Designing a nanobody against a HEPN domain-containing protein

How does a binder grip a mostly helical surface crowded with charge? The site on this HEPN domain-containing protein mixes arginines and acidic side chains with leucines and a histidine. Charged groups give up water reluctantly, so a binder must offer them suitable partners while also covering the nonpolar surface between them.

The target sequence is MNRAFKKCLENKKIAPSPHAKSLVKKELSVAEQDLAEARDRLQNERYKYATINSYYAAFHAARALLYSKGLRERSHYCLSVAIEALFVETGELEARFLRDLNNLMSLREKADYGGSFSREAALLCVHYAEEFLERSRSITLK

The starting nanobody is QVQLVETGGGLVQPGGSLRLSCTASGFIDESYFMTWYRQAPGKQRELVAVIGGTGRVTNYTDSVRGRFTISRDNTKNMVYLQMNSLKPEDTAVYYCNVHNNDSWGQGTQVTVSS

A model of the two together, with the target as the first chain:
């Protein structure tokens, strides 16, 4: 077991949840709504907010993965740790999706402090969120 | 690093079409998304299109949406850019790349002039 994942379990930042699996489709639906908002913000040249909504779309796609294992998270850090341990290290999810999720988390934090964001960066964030949501659906809804 | 070779550029009239091709040496698989960029003289390189690893998710800059189509064939290790309804402002050197790769190919020149 990955040491960081074991620590998240011991600290109850990742825990079993008897209803998590029944919430997978709802998490994917919330992710789709955030993605639709991200696309709208991109089209209207609201690049900071397109980036923020792309992060939340990817976050809910990641939660859908975790919920499919009957687990729930209490921190964004431990969500990332659990995705690594349960999906990346097992070969179910390509490592780049987790790396890009972590990068997007950092950009979302930067956006909260009023940073400037380019059209190109926002477009790539939206693209990542779309691809990760597609990948999360393919893993969870088989 | 991945080596990129772009082909298919040329001279066309406004309204014409071209299909660009990109081959990559090294590995390129479903886990890597691919990009097309372009650079007009005296301007910064700009993103044109991006395609996800499986080819099902695509995105475009607004100036080309509806006119350009990015696609890929992972069995041939190829990425394409179909360019329709070309305009003089599409004149540039076009480059493909793998996301986050720092090395660029020589590109392929597209010239749209009447």
């Amino acid at each position: 077991m990955n040491r960081a994942f074991k620590k998240c379990l011991e600290n109850k930042k990742i825990a079993p949840s008897p209803h998590a699996k029944s919430l997978v489709k709802k998490e994917l639906s919330v992710a789709e709504q955030d993605l639709a908002e991200a696309r709208d913000r991109l089209q209207n040249e609201r690049y900071k907010y397109a980036t923020i909504n792309s992060y939340y779309a990817a976050f809910h796609a990641a939660r859908a993965l975790l919920y499919s294992k009957g687990l729930r998270e209490r921190s964004h850090y431990c969500l990332s740790v659990a995705i690594e341990a349960l999906f990346v290290e097992t070969g179910e999810l390509e490592a780049r999706f987790l790396r890009d999720l972590n990068n997007l988390m950092s950009l979302r934090e930067k956006a909260d402090y009023g940073g400037s964001f380019s059209r190109e960066a926002a477009l790539l964030c939206v693209h990542y969120a779309e691809e990760f949501l597609e990948r999360s659906r393919s893993i969870t809804l088989k | 690093q991945v080596q990129l070779v772009e082909t298919g550029g040329g001279l066309v009239q406004p309204g014409g079409s071209l299909r660009l091709s990109c081959t990559a040496s090294g590995f390129i698989d479903e886990s890597y998304f691919m990009t097309w960029y372009r650079q007009a003289p005296g301007k910064q390189r700009e993103l044109v299109a991006v395609i996800g690893g499986t080819g099902r998710v695509t995105n475009y800059t607004d100036s080309v949406r509806g006119r350009f189509t990015i696609s890929r064939d992972n069995t041939k290790n190829m990425v394409y850019l179909q360019m329709n309804s070309l305009k003089p402002e599409d004149t540039a050197v076009y480059y493909c790349n793998v996301h986050n790769n720092d090395s660029w190919g020589q590109g392929t020149q597209v010239t749209v002039s009447s």

Residues are numbered sequentially along each chain, without an antibody numbering scheme, and all mutations are in the binder. Every structure here is predicted, and each outcome comes from comparing modelled interfaces, with nothing measured.

What happens with F33Y+T58Y? In CDR1, F33 rests against the target's H127, while T58 in CDR2 only grazes H127 and E130. The modelled interface deteriorates sharply, and the starting design remains the current lead. The mutant has no reliable pose, and this pairing alone cannot tell us which tyrosine is responsible.

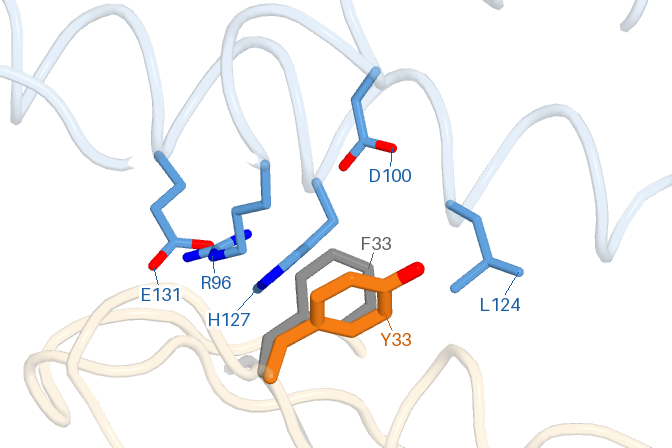
F33Y is overlaid on the earlier pose near target L124 and H127, with the old side chain gray, the new one orange and target residues blue. These views use one predicted model apiece and draw its polar contacts as dashes; some don't hold up in repeat predictions, and the text doesn't count them.

How does CDR2 respond to G52Y+R56Y? The backbone of G52 hydrogen-bonds to target H127, and R56 lies against target E134 in a salt bridge. The predicted loss is large, with no dependable placement of the binder. A ring may not fit where glycine sat, and tyrosine cannot replace arginine's charge, so either mutation could be at fault.

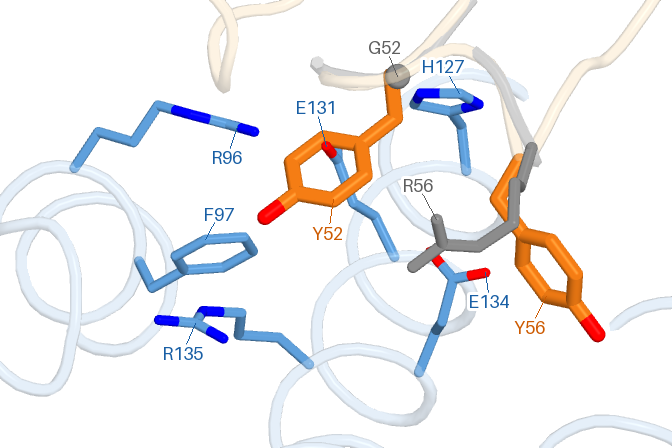
G52Y+R56Y is overlaid on the earlier pose beside target H127, E131 and E134.

What about Y32E, in CDR1? The tyrosine makes only a glancing contact with the target's R96. The modelled interface improves greatly, and this mutant becomes the current lead. E32 packs against R96 and forms a salt bridge with target R99. A carboxylate probably suits this pair of arginines much better than a neutral ring does.

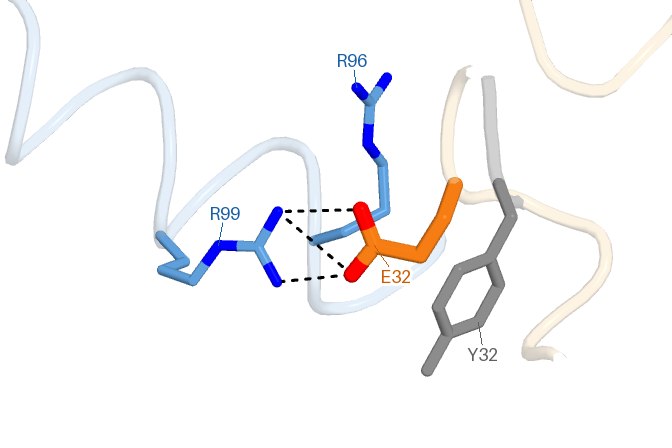
Y32E is shown with target R96 and R99.

Does I51L make a difference? This CDR2 isoleucine hardly reaches target H127, and leucine is its isomer. The result is a large predicted loss, with no trustworthy pose. Contacts do not explain it, though the shape of I51 may help to support the loop.

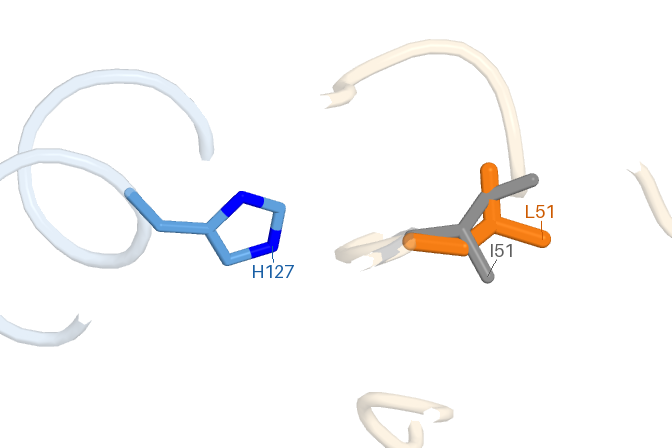
I51L is overlaid on the earlier pose near target H127.

What does F33Y do by itself? In the current lead, F33 lies against the target's L124 and H127. There is a predicted gain, and Y33 is carried forward. It keeps the same partners, so the contacts leave the benefit unexplained. The earlier loss with F33Y+T58Y now seems more likely to come from T58Y, although that mutant also lacked E32.

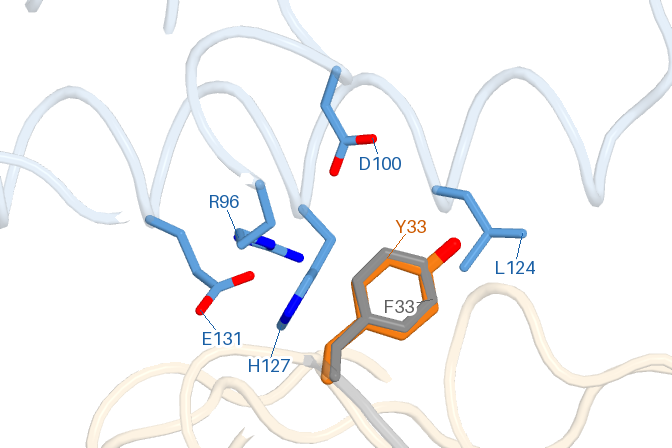
F33Y is shown among target R96, D100, L124, H127 and E131.

And V57I, which adds one carbon in CDR2? The valine sits against target H127, E130, E131 and E134. The modelled interface deteriorates, so valine stays. Isoleucine touches the same residues, and the binder's N59 gains packing on target L123. However, R56 loses its packing on E134, and binder H99 loses a hydrogen bond to target R99. The extra bulk may shift the binder a little, at a cost in this setting.

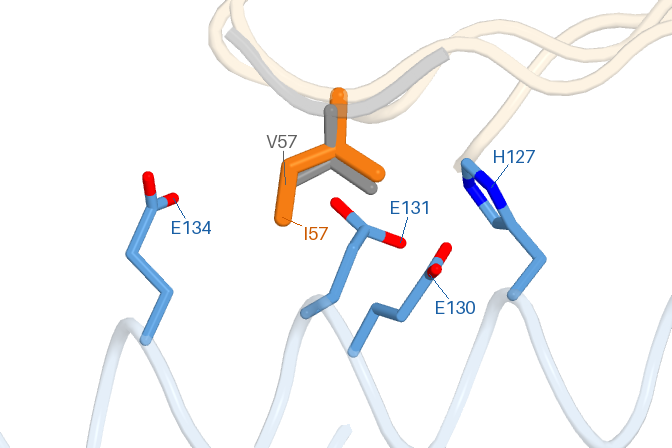
V57I is shown against target H127, E130, E131 and E134.

Suppose both neighbours shrink, as in R56K+V57A? R56 pairs with target E134, and V57 covers the stretch from H127 to E134. A large predicted loss follows, and the pose becomes uncertain. Lysine keeps the charge but lacks arginine's broad hydrogen-bonding group, while alanine offers less surface. Either could matter.

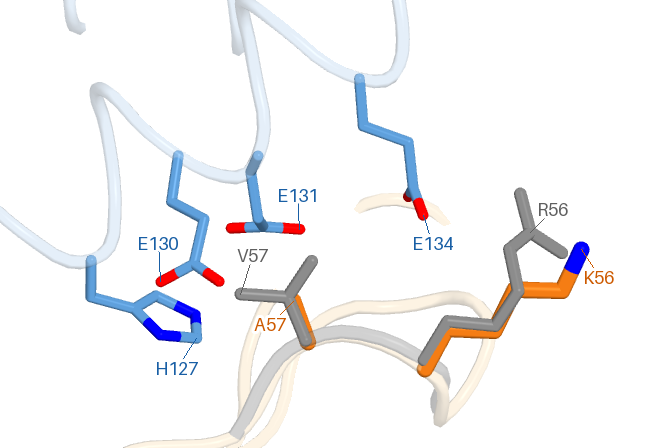
R56K+V57A is overlaid on the earlier pose by target H127, E130, E131 and E134.

What comes of G53H+V57Y? G53 hydrogen-bonds through its backbone to target E131, which V57 also touches. The modelled interface deteriorates severely, leaving no credible pose. Two new rings may crowd a loop that lies close to the helix, but their effects cannot be separated.

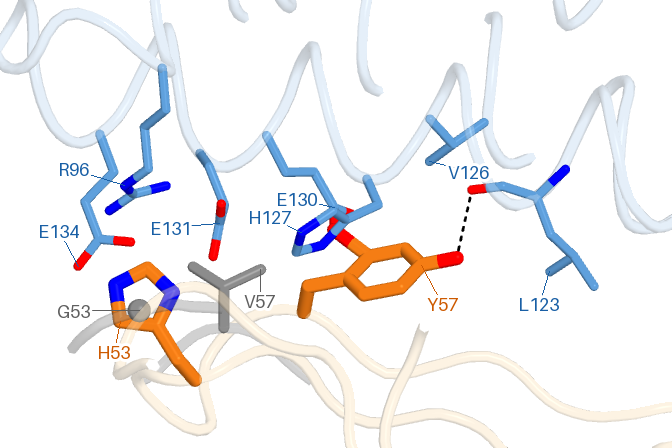
G53H+V57Y is shown near target H127, E130, E131 and E134.

How does G52T fare? In the current lead, this glycine just brushes the target's H127 and E131. The predicted loss is large, and the binder finds no settled position. Even a modest side chain may be too much here, or the loop may need a backbone shape that favors glycine.

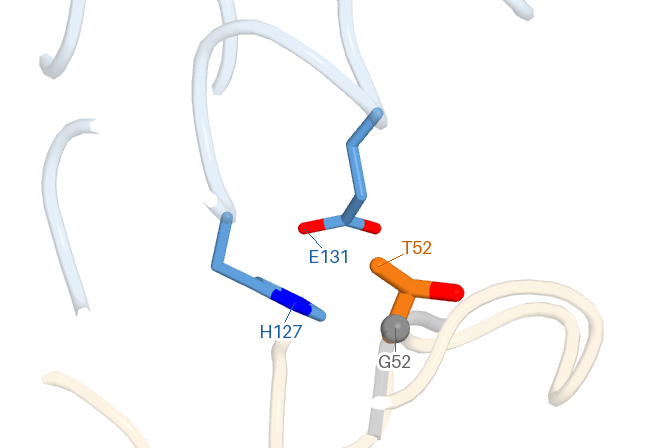
G52T is overlaid on the earlier pose beside target H127 and E131.

What if the two adjacent positions change together, in I51N+G52R? Both original residues lightly touch target H127, and G52 also skims E131. The modelled interface deteriorates greatly, without a reliable pose. Arginine might in principle pair with E131, but the result agrees with the losses seen when each position changes alone.

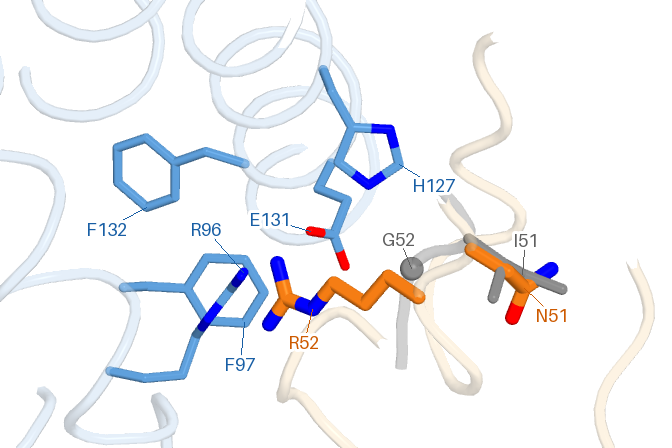
I51N+G52R is overlaid on the earlier pose near target R96, H127 and E131.

What does a positive charge do in V57R? The valine contacts target H127 and the glutamates E130, E131 and E134. This brings a large predicted loss and no convincing pose. Despite its acidic surroundings, position 57 seems to call for compact packing that a long, flexible arginine cannot supply.

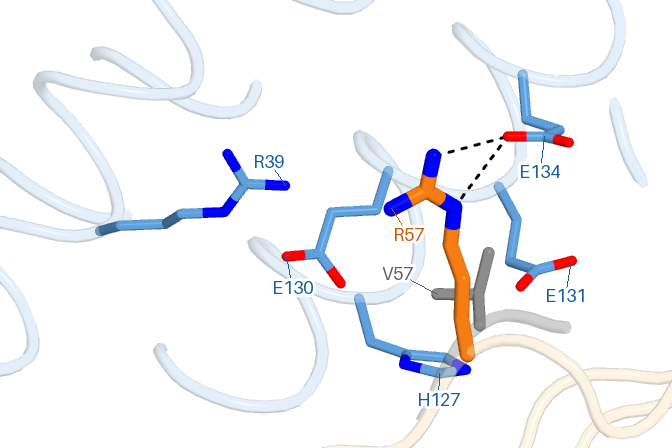
V57R is overlaid on the earlier pose among target H127, E130, E131 and E134.

Where does T54S+D102N take us? T54 in CDR2 is barely in contact with target E134, and D102 in CDR3 has no consistent target partner. The modelled interface improves, making this the current lead. S54 now hydrogen-bonds to E134, while N102 still has no steady contact. Dropping the methyl may free the hydroxyl to turn toward the carboxylate, but removing the charge at 102 could also contribute.

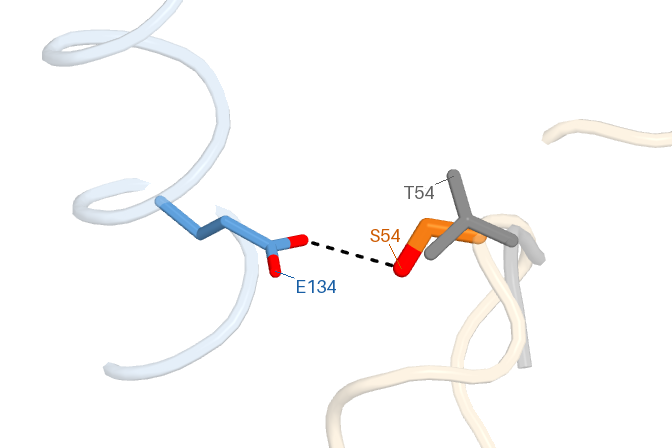
T54S is shown with target E134.

How do the shorter side chains of E32D+Y33S behave? E32 packs on target R96 and now forms salt bridges with both R96 and R99, while Y33 covers L124 and H127. The outcome is a predicted loss, and neither mutation is kept. D32 retains only the bridge to R99, and S33 trades ring packing for hydrogen bonds to H127 and E131. Binder H99 gains packing and a hydrogen bond with target Y128, but Y37 loses its packing on target E120, and G52 its hydrogen bond to H127. The new contacts apparently do not repay the lost reach and coverage.

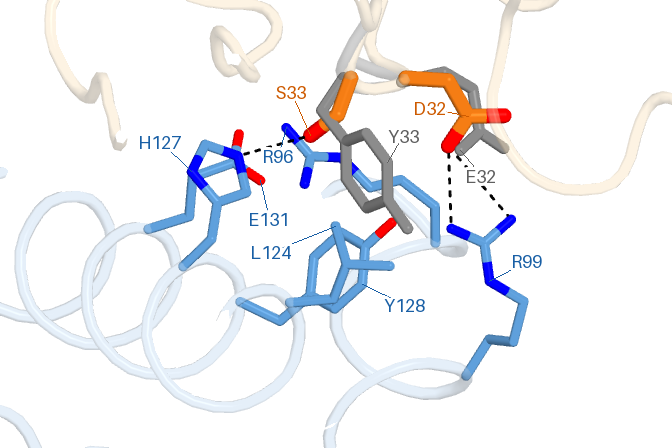
E32D+Y33S is shown with target R96, R99, L124, H127 and E131.

What follows from N100T in CDR3? The binder's asparagine only skirts the target's R99. The modelled interface deteriorates, so N100 stays. Threonine makes similarly faint contact, but the hydrogen bonds from S54 to target E134 and from binder H99 to target R99 disappear. The effect may be indirect, through loop shape or the seating of the binder.

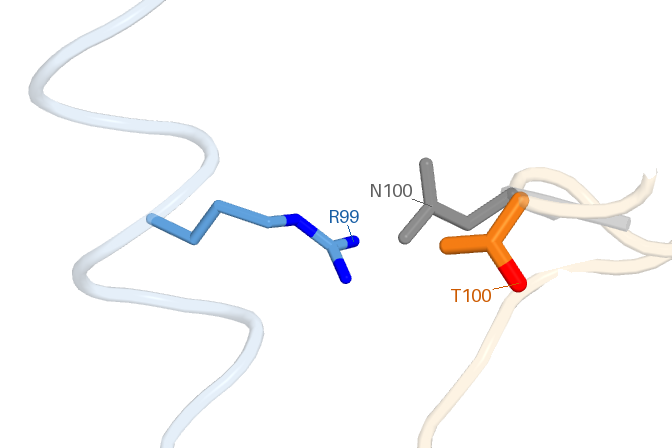
N100T is shown beside target R99.

What should we expect from E30K+V57I? E30 in CDR1 has no lasting target contact, and V57 still lies against H127, E130, E131 and E134. This gives a predicted gain, and both mutations are kept. K30 has no steady partner, and I57 keeps valine's partners. N59 shifts its packing from target H127 to L123, and binder N100 now packs on target R99. Since V57I alone gave a loss earlier, the charge reversal may be helping, or isoleucine may fit better alongside S54 and N102. E30K is never tested alone, so the cause remains open.

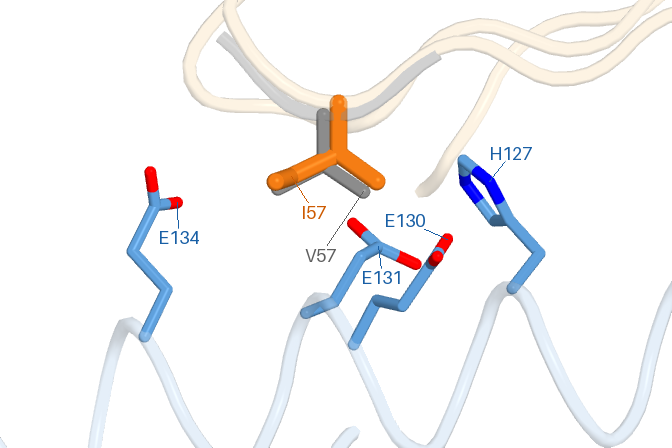
V57I is shown with target H127, E130, E131 and E134.

The best design overall therefore carries E30K+Y32E+F33Y+T54S+V57I+D102N. Its interface is confidently modelled and represents a large predicted gain over the start.

Its sequence is QVQLVETGGGLVQPGGSLRLSCTASGFIDKSEYMTWYRQAPGKQRELVAVIGGSGRITNYTDSVRGRFTISRDNTKNMVYLQMNSLKPEDTAVYYCNVHNNNSWGQGTQVTVSS

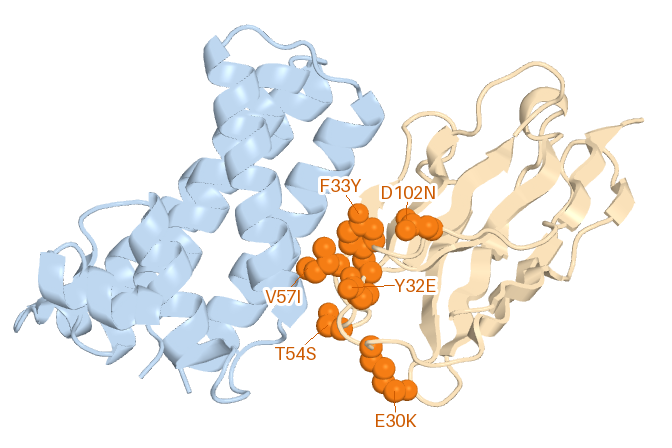
The final complex has the target in pale blue, the binder in pale orange and the side chains that differ from the start as orange spheres.

So what does this target want? The predictions favor glutamate at binder position 32, long enough to reach target R96 and R99, even with the like-charged target D100 nearby. They favor an aromatic ring at 33, preferably tyrosine, joining V50 over target L124 and H127. Along the acidic stretch, the best model uses the backbones of G52 and G53 to bond to target H127 and E131, with S54 and R56 engaging E134. Position 57 suits a compact branched side chain, valine or isoleucine depending on context.

Around these, the model retains Y37 and L47 against target E120, N59 hydrogen-bonded to target H127 and E130, and D62 paired with target R119. The predictions discourage added bulk at 52, arginine at 57 and shortening 32 and 33 together. They also favor keeping the binder's I51 and N100, which seem to matter more than their light contacts suggest.